The starting design was a 116-residue nanobody modelled against a bacterial Type I restriction enzyme R protein N-terminal domain-containing protein. All structures and binding effects here are model predictions, and experiments might show otherwise.

Target: MYPEVSAWLERFLLQRHLRSEVRVLDTSHLPVYRALRRLNITGLPGDWESWDIRVDVLGIISSKQSTQLALVECKNSAITLAHLSQLLGYCRVVQPEYAFILSPVGVSDSLKRLVVTHGRRDVLEYQHPARKMARSIVISRWDMTTKSLDYASVITGDDNRTRV

Starting nanobody: EVKLVESGGGLVQPGGSLRLSCAASGSVRVLDIMGWYRQTPGKQRDLVADIDVFFRANYGDSVKGRFTISRDNTKNTVYLQMNSLKPEDTAVYYCYGRDINGREYWGQGTQVTVSS

Predicted complex (target, then binder):
Amino acid sequence: MYPEVSAWLERFLLQRHLRSEVRVLDTSHLPVYRALRRLNITGLPGDWESWDIRVDVLGIISSKQSTQLALVECKNSAITLAHLSQLLGYCRVVQPEYAFILSPVGVSDSLKRLVVTHGRRDVLEYQHPARKMARSIVISRWDMTTKSLDYASVITGDDNRTRV
Amino acid sequence: EVKLVESGGGLVQPGGSLRLSCAASGSVRVLDIMGWYRQTPGKQRDLVADIDVFFRANYGDSVKGRFTISRDNTKNTVYLQMNSLKPEDTAVYYCYGRDINGREYWGQGTQVTVSS
Repeated sequence: MYPEVSAWLERFLLQRHLRSEVRVLDTSHLPVYRALRRLNITGLPGDWESWDIRVDVLGIISSKQSTQLALVECKNSAITLAHLSQLLGYCRVVQPEYAFILSPVGVSDSLKRLVVTHGRRDVLEYQHPARKMARSIVISRWDMTTKSLDYASVITGDDNRTRV
Repeated sequence: EVKLVESGGGLVQPGGSLRLSCAASGSVRVLDIMGWYRQTPGKQRDLVADIDVFFRANYGDSVKGRFTISRDNTKNTVYLQMNSLKPEDTAVYYCYGRDINGREYWGQGTQVTVSS
């Protein structure tokens, strides 16, 4: 799962960030700050060396002026509120450009009821101090056959996406 | 092969509203970006709005606050709600799509005319 997720993330980021250098790493076994240090990443907020958090896959998007991050969590089971709550905490610290929770099983019934049935998409949002609009965690089923997201299963914040 | 089919254009008075739709059909491909460009005679196509698979949207400056883009990933369809239409919005509106590999697709265009 991690190699295929990494390949998908790299292609996705390259297409979105054409003028940037993109690097994608399996970071399941080390904290984010250590991965960033090993690669001598620059253009990070001043507090980056305190980011003692772990995610399964890390995307790094480097431009001349700044560095943006993508955080990916991969689950073997249904995605739960506990999984979401943990990544939200990480996102509040790191303020990544992208954040994903992926599972071949998809989202748990209880989390889907909370977010979709009860309309609580706000629980996916993390605030970015430098941006006009909040960023949201993306929850999706991972499609093992296509080796990509099942985009019909995407759950994220911003109520505008659901008004069709 | 992916085809983009627009609908919903037409003639409307200033201050009126129109809703454009564009459906992607053909081979099953995920379109990472879908959106709308418009063109008046003798000018280049200008971005009106686009939206990605995660519903992050971008708007041209002249339409912010008046137009709303949305998409339905299950139907491979993008919508453009156009409110408070002005004569300057008169153009051919083209559906645009780009897949995850960067391949671009264009619709045939639909005429929108805003006139008294």

Numbering is sequential along each chain, rather than by an antibody scheme. The nanobody's CDR2 lay across hydrophobic target residues, while CDR1 and the framework met target Y151, and CDR3 reached a helix carrying target F12. Each mutant was compared with the baseline, the best design up to that point. All mutations were in the binder.

## Mutant 1: F54E+F55L

F54 sat among target F12, F100, V138, L149, Y151 and V154, and F55 rested on target T156 and R161. What F54E+F55L did to predicted binding was weaken it drastically. No reliable pose emerged. Burying a carboxylate in that greasy pocket was probably costly, though F55L may have contributed.

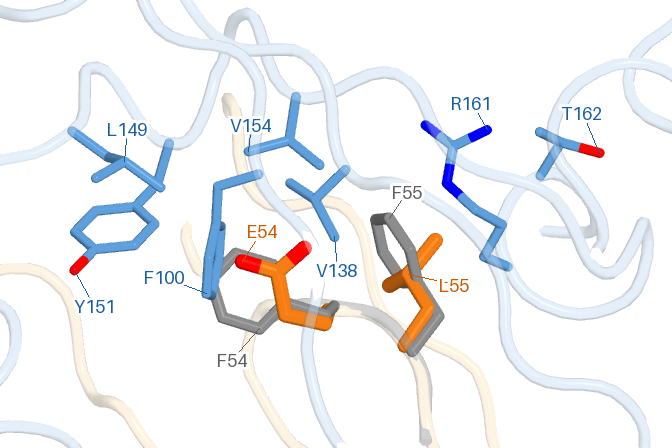
F54E+F55L overlaid on the earlier pose near target F100, V138, L149 and R161, with old side chains gray, new ones orange and target residues blue. Throughout, dashed lines are the polar contacts of just the one model drawn; only those that persist from model to model count as bonds in the text.

## Mutant 2: N101D

N101, in CDR3, grazed target R11 and Q15. For binding the target, N101D presumably left the binder on par with the baseline. D101 formed a salt bridge with R11, but exposed ion pairs often barely repay the cost of shedding water. The baseline kept N101.

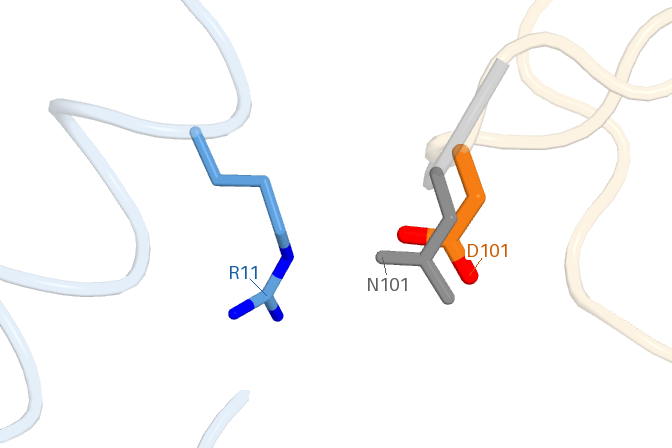
N101D with target R11.

## Mutant 3: G102D

G102, next along CDR3, only brushed target Q15. The call for G102D was that predicted binding went down. D102 also just brushed Q15, and binder I100 gained a backbone hydrogen bond to it. These contacts don't explain the loss; perhaps the loop needed glycine's flexibility.

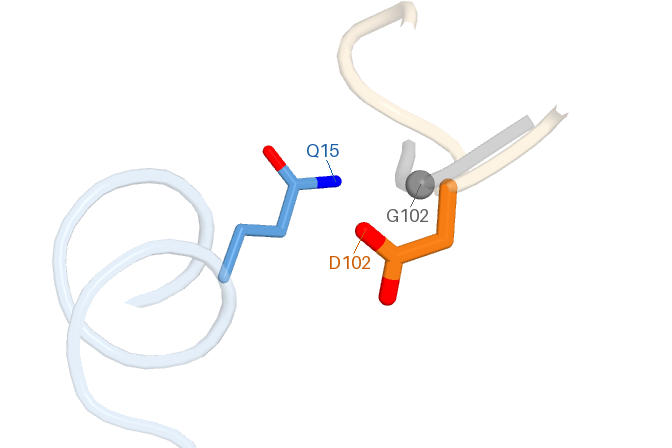
G102D with target Q15.

## Mutant 4: V53L+G102Y

V53, in CDR2, leaned on target Y151, while G102 skimmed target Q15. As for V53L+G102Y, the binder ended up with far worse predicted binding. It could not be placed with confidence. Either larger side chain could have crowded the interface.

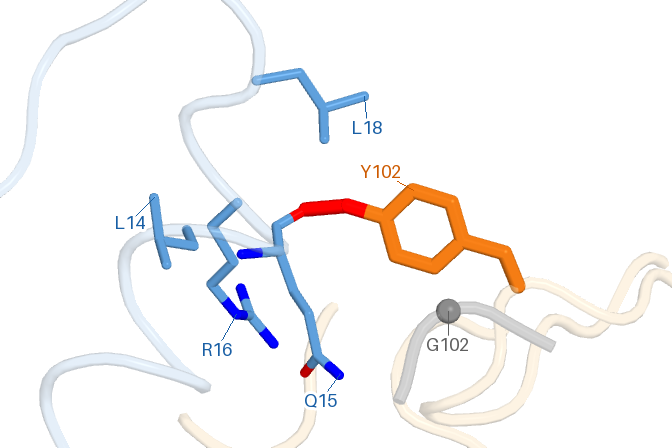
G102Y near target L14, Q15, R16 and L18.

## Mutant 5: V30T

V30, in CDR1, also rested against target Y151. With V30T, computed binding came out about equal to the baseline. The similarly shaped threonine kept that contact. Binder I33, R98 and I100 gained contacts with target R16, Q15 and R11 respectively, without evident benefit, and V30 stayed.

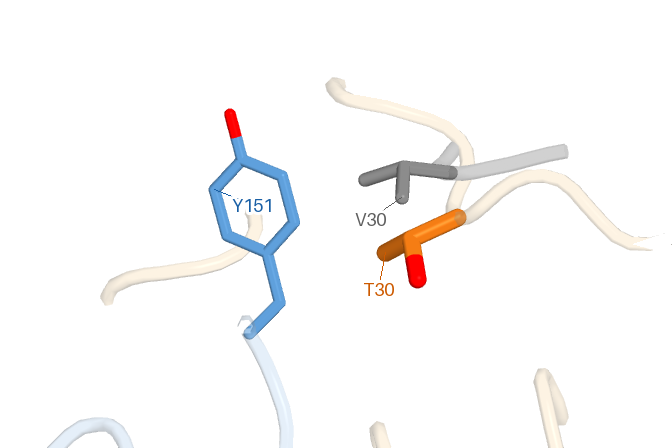
V30T with target Y151.

## Mutant 6: R56K

R56, in CDR2, formed a salt bridge and hydrogen bond with target E97 and lay against target Y98 and R135, close to the latter's positive charge. What R56K did to predicted binding was strengthen it, making this the new baseline.

K56 gave up those contacts and just reached target D158. Binder F54 gained a backbone hydrogen bond to target T156, F55 traded T156 for V154, and I51 met target N160. Escaping R135's repulsion may have let CDR2 settle against the target loop.

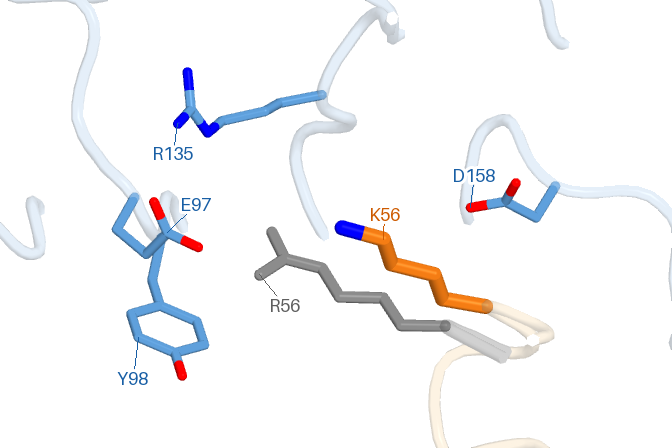
R56K with target E97, Y98, R135 and D158.

## Mutant 7: R98Q+G102S

Both CDR3 residues, R98 and G102, lightly touched target Q15. In binding terms, R98Q+G102S presumably made the binder far inferior to the baseline. Q98 hydrogen-bonded to Q15 and lay against it, while S102 stayed marginal, so the contacts don't explain the drop. Every mutant replacing G102 had now fared worse, though losing R98 could also have mattered.

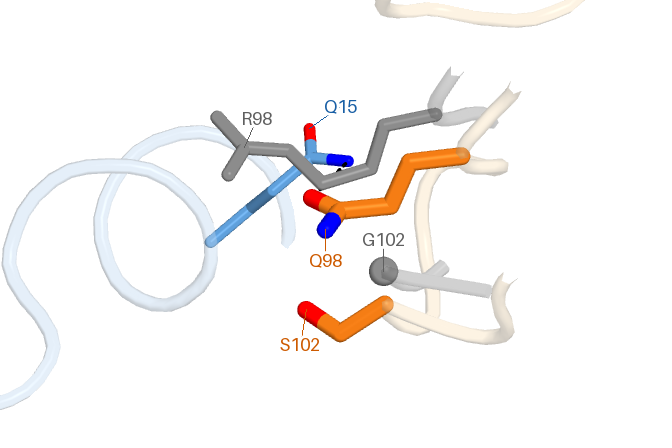
R98Q+G102S with target Q15.

## Mutant 8: F54R

F54 occupied the pocket of target F12, F100, V138, L149 and V154, with its backbone bonded to T156. The call for F54R was that predicted binding fell steeply. The model found no dependable pose. This single mutation suggested that the pocket needed a nonpolar ring and could not accommodate a charge.

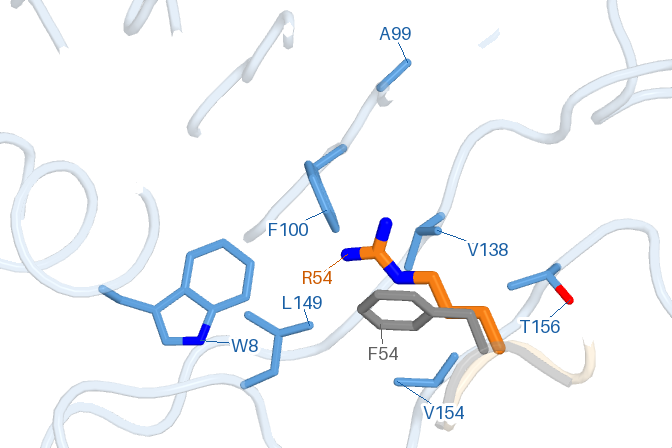
F54R overlaid on the earlier pose near target W8, F100, V138, L149 and V154.

## Mutant 9: D32H+F54Y

D32, in CDR1, formed a salt bridge with target R16, and F54 filled the hydrophobic pocket. As for D32H+F54Y, the binder was expected to bind much worse. Its placement was uncertain. Histidine removed a negative partner for R16 and tyrosine brought a hydroxyl to a nonpolar site; either could have been responsible.

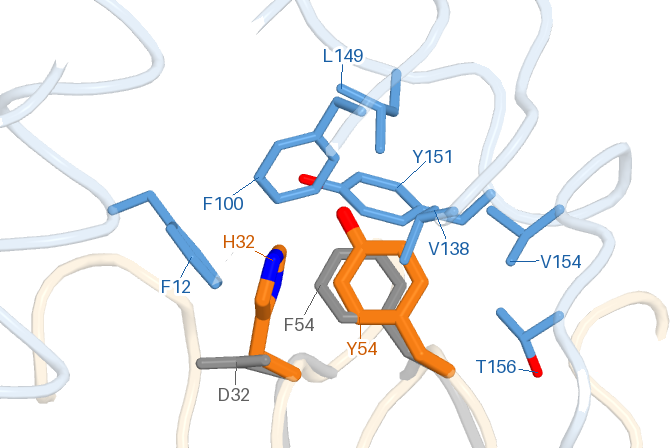
D32H+F54Y overlaid on the earlier pose near target F12, F100, V138 and L149.

## Mutant 10: F55G+K56R

F55 lay along target V154, N160 and R161, its backbone bonded to N160, while K56 grazed target D158. With F55G+K56R, modelled binding came out far weaker than the baseline.

The pose shifted. G55 kept only the backbone bond, and R56 returned to target E97, Y98 and R135. Binder I51, F54 and R71 lost contacts with the target loop. Removing the ring and restoring the repulsion plausibly both hurt.

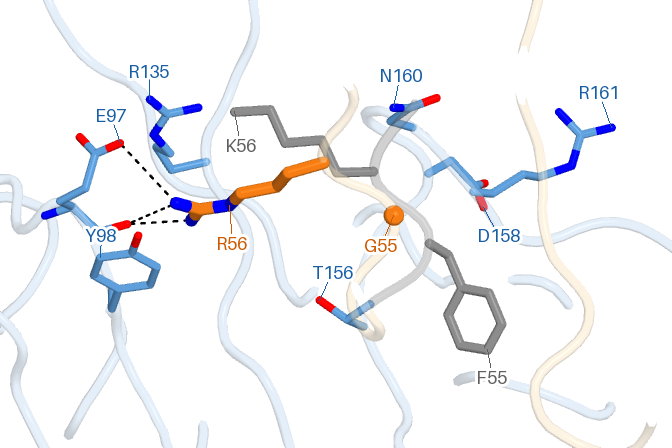
F55G+K56R with target E97, R135, D158, N160 and R161.

## Mutant 11: R29L+V30P

In CDR1, R29 had no lasting target contact, and V30 touched target Y151. What R29L+V30P did to predicted binding was strengthen it, and both mutations joined R56K in the baseline.

L29 and P30 both nestled against Y151. Binder D32 and R98 gained hydrogen bonds to target Q15, and K56 settled onto target D158. Leucine likely added hydrophobic coverage and proline may have stiffened the loop, but neither was tested alone.

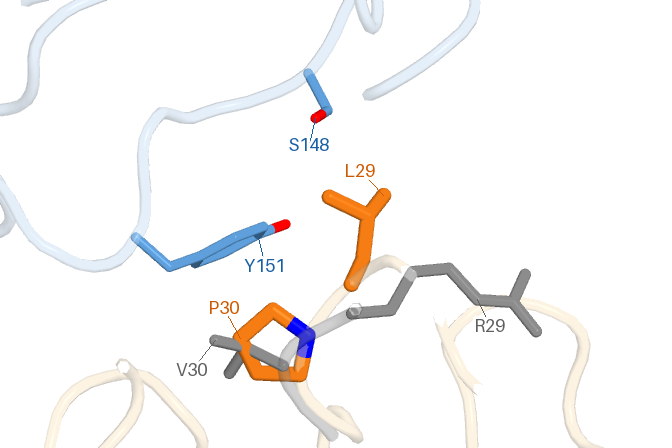
R29L+V30P with target S148 and Y151.

## Mutant 12: F54V+F55T

F54 filled its pocket, and F55 spanned target V154, D158, N160 and R161. For binding the target, F54V+F55T presumably left the binder well below the baseline. V54 reached target F12, F100 and V138 but lost L149 and V154, and T55 merely skimmed T156 and D158. Binder L29 also left target Y151. The smaller side chains apparently underfilled the site, and a new salt bridge from K56 to target E97 did not compensate.

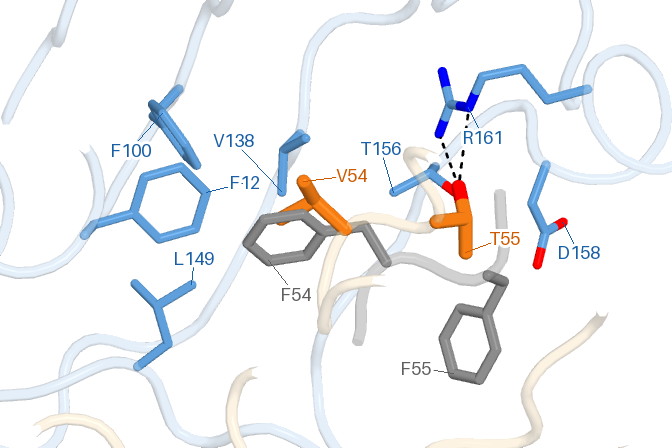
F54V+F55T with target F12, F100, V138, L149, T156 and D158.

## Mutant 13: P30L+D52W

P30 sat against target Y151, and D52, in CDR2, formed a salt bridge with target R16. The call for P30L+D52W was that predicted binding dropped sharply. No trustworthy pose was found. Tryptophan replaced a charge partner with bulk and leucine removed proline's rigidity, so the cause was ambiguous.

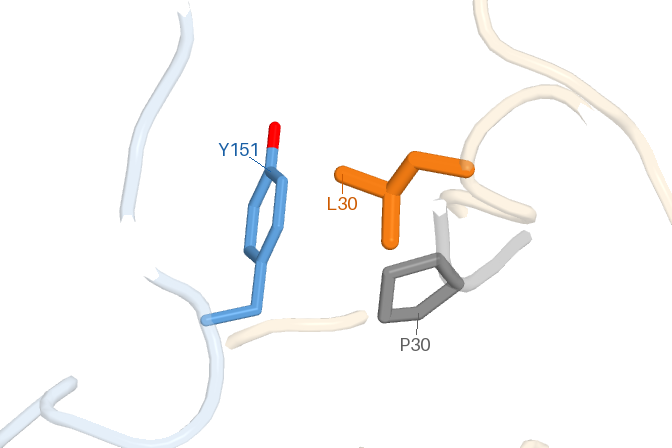
P30L overlaid on the earlier pose near target Y151.

## Mutant 14: D52L

D52 lay against target R16 and paired with its charge. As for D52L, the binder ended up with much poorer predicted binding. It had no convincing pose. Leucine is close to aspartate in size, which pointed to the lost salt bridge. Losing that bridge could also have sufficed in the previous mutant.

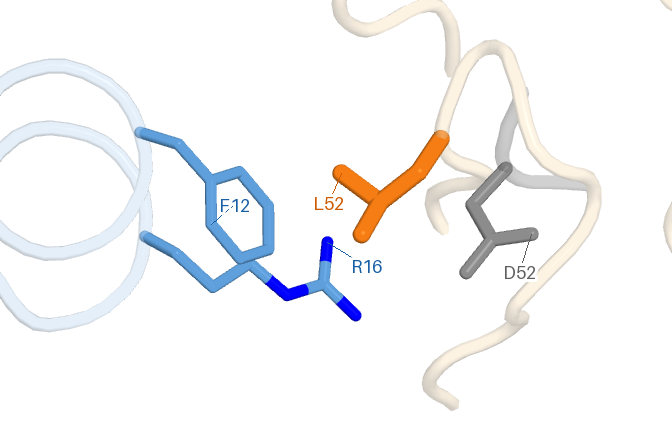
D52L with target F12 and R16.

## Mutant 15: I100Y

Binder I100, in CDR3, fitted against W8, R11 and F12 on the target helix. With I100Y, computed binding came out weaker than the baseline. Y100 contacted target Y151 instead, and binder D32, K56 and N73 lost contacts with target Q15, D158 and Y151 respectively. The ring was probably a poor fit for isoleucine's niche.

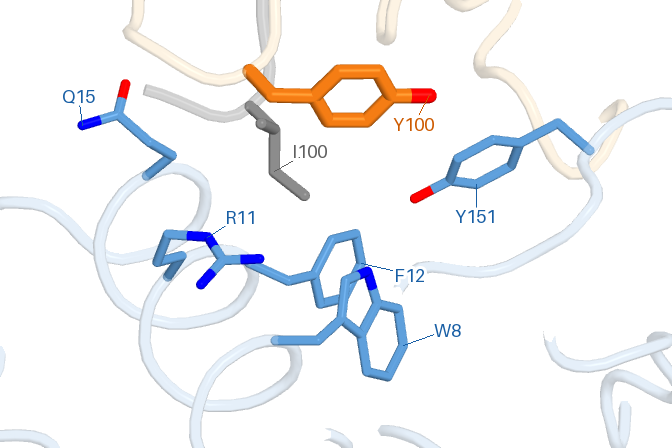
I100Y with target W8, R11, F12, Q15 and Y151.

## The final design and what the predictions favored

The best design carried R29L+V30P+R56K. It was predicted to bind far better than the start, with a confidently modelled interface.

Final nanobody: EVKLVESGGGLVQPGGSLRLSCAASGSVLPLDIMGWYRQTPGKQRDLVADIDVFFKANYGDSVKGRFTISRDNTKNTVYLQMNSLKPEDTAVYYCYGRDINGREYWGQGTQVTVSS

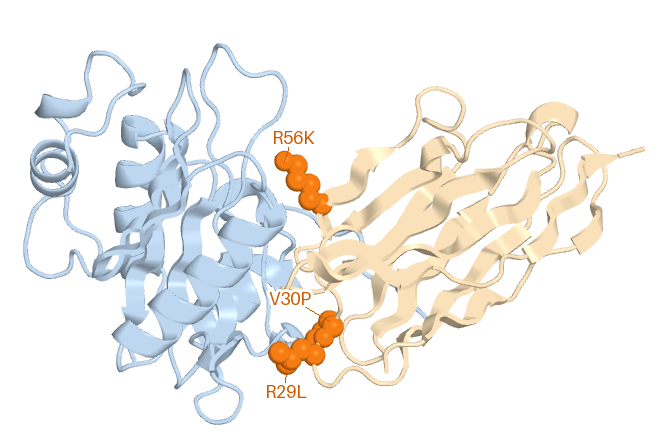
The final complex, with the target pale blue, the binder pale orange and side chains differing from the start as orange spheres.

The predictions favored phenylalanine at binder position 54, in the pocket of target F12, F100, V138, L149 and V154, and another at 55 along the neighboring loop, though F55 was never changed alone. Target R16 wanted acidic partners, clearly at binder position 52 and possibly at 32. Target Y151 suited nonpolar neighbors in binder L29, P30 and V53, and the helix around target W8 and F12 preferred isoleucine to tyrosine at binder position 100. The framework added hydrogen bonds from S70 and R71 to target T162.

Lysine beat arginine at binder position 56, and glycine looked safest at 102. The things to avoid were charge in the hydrophobic pocket, shrinking the CDR2 phenylalanines, removing D52, and assuming that an extra salt bridge or hydrogen bond meant better predicted binding.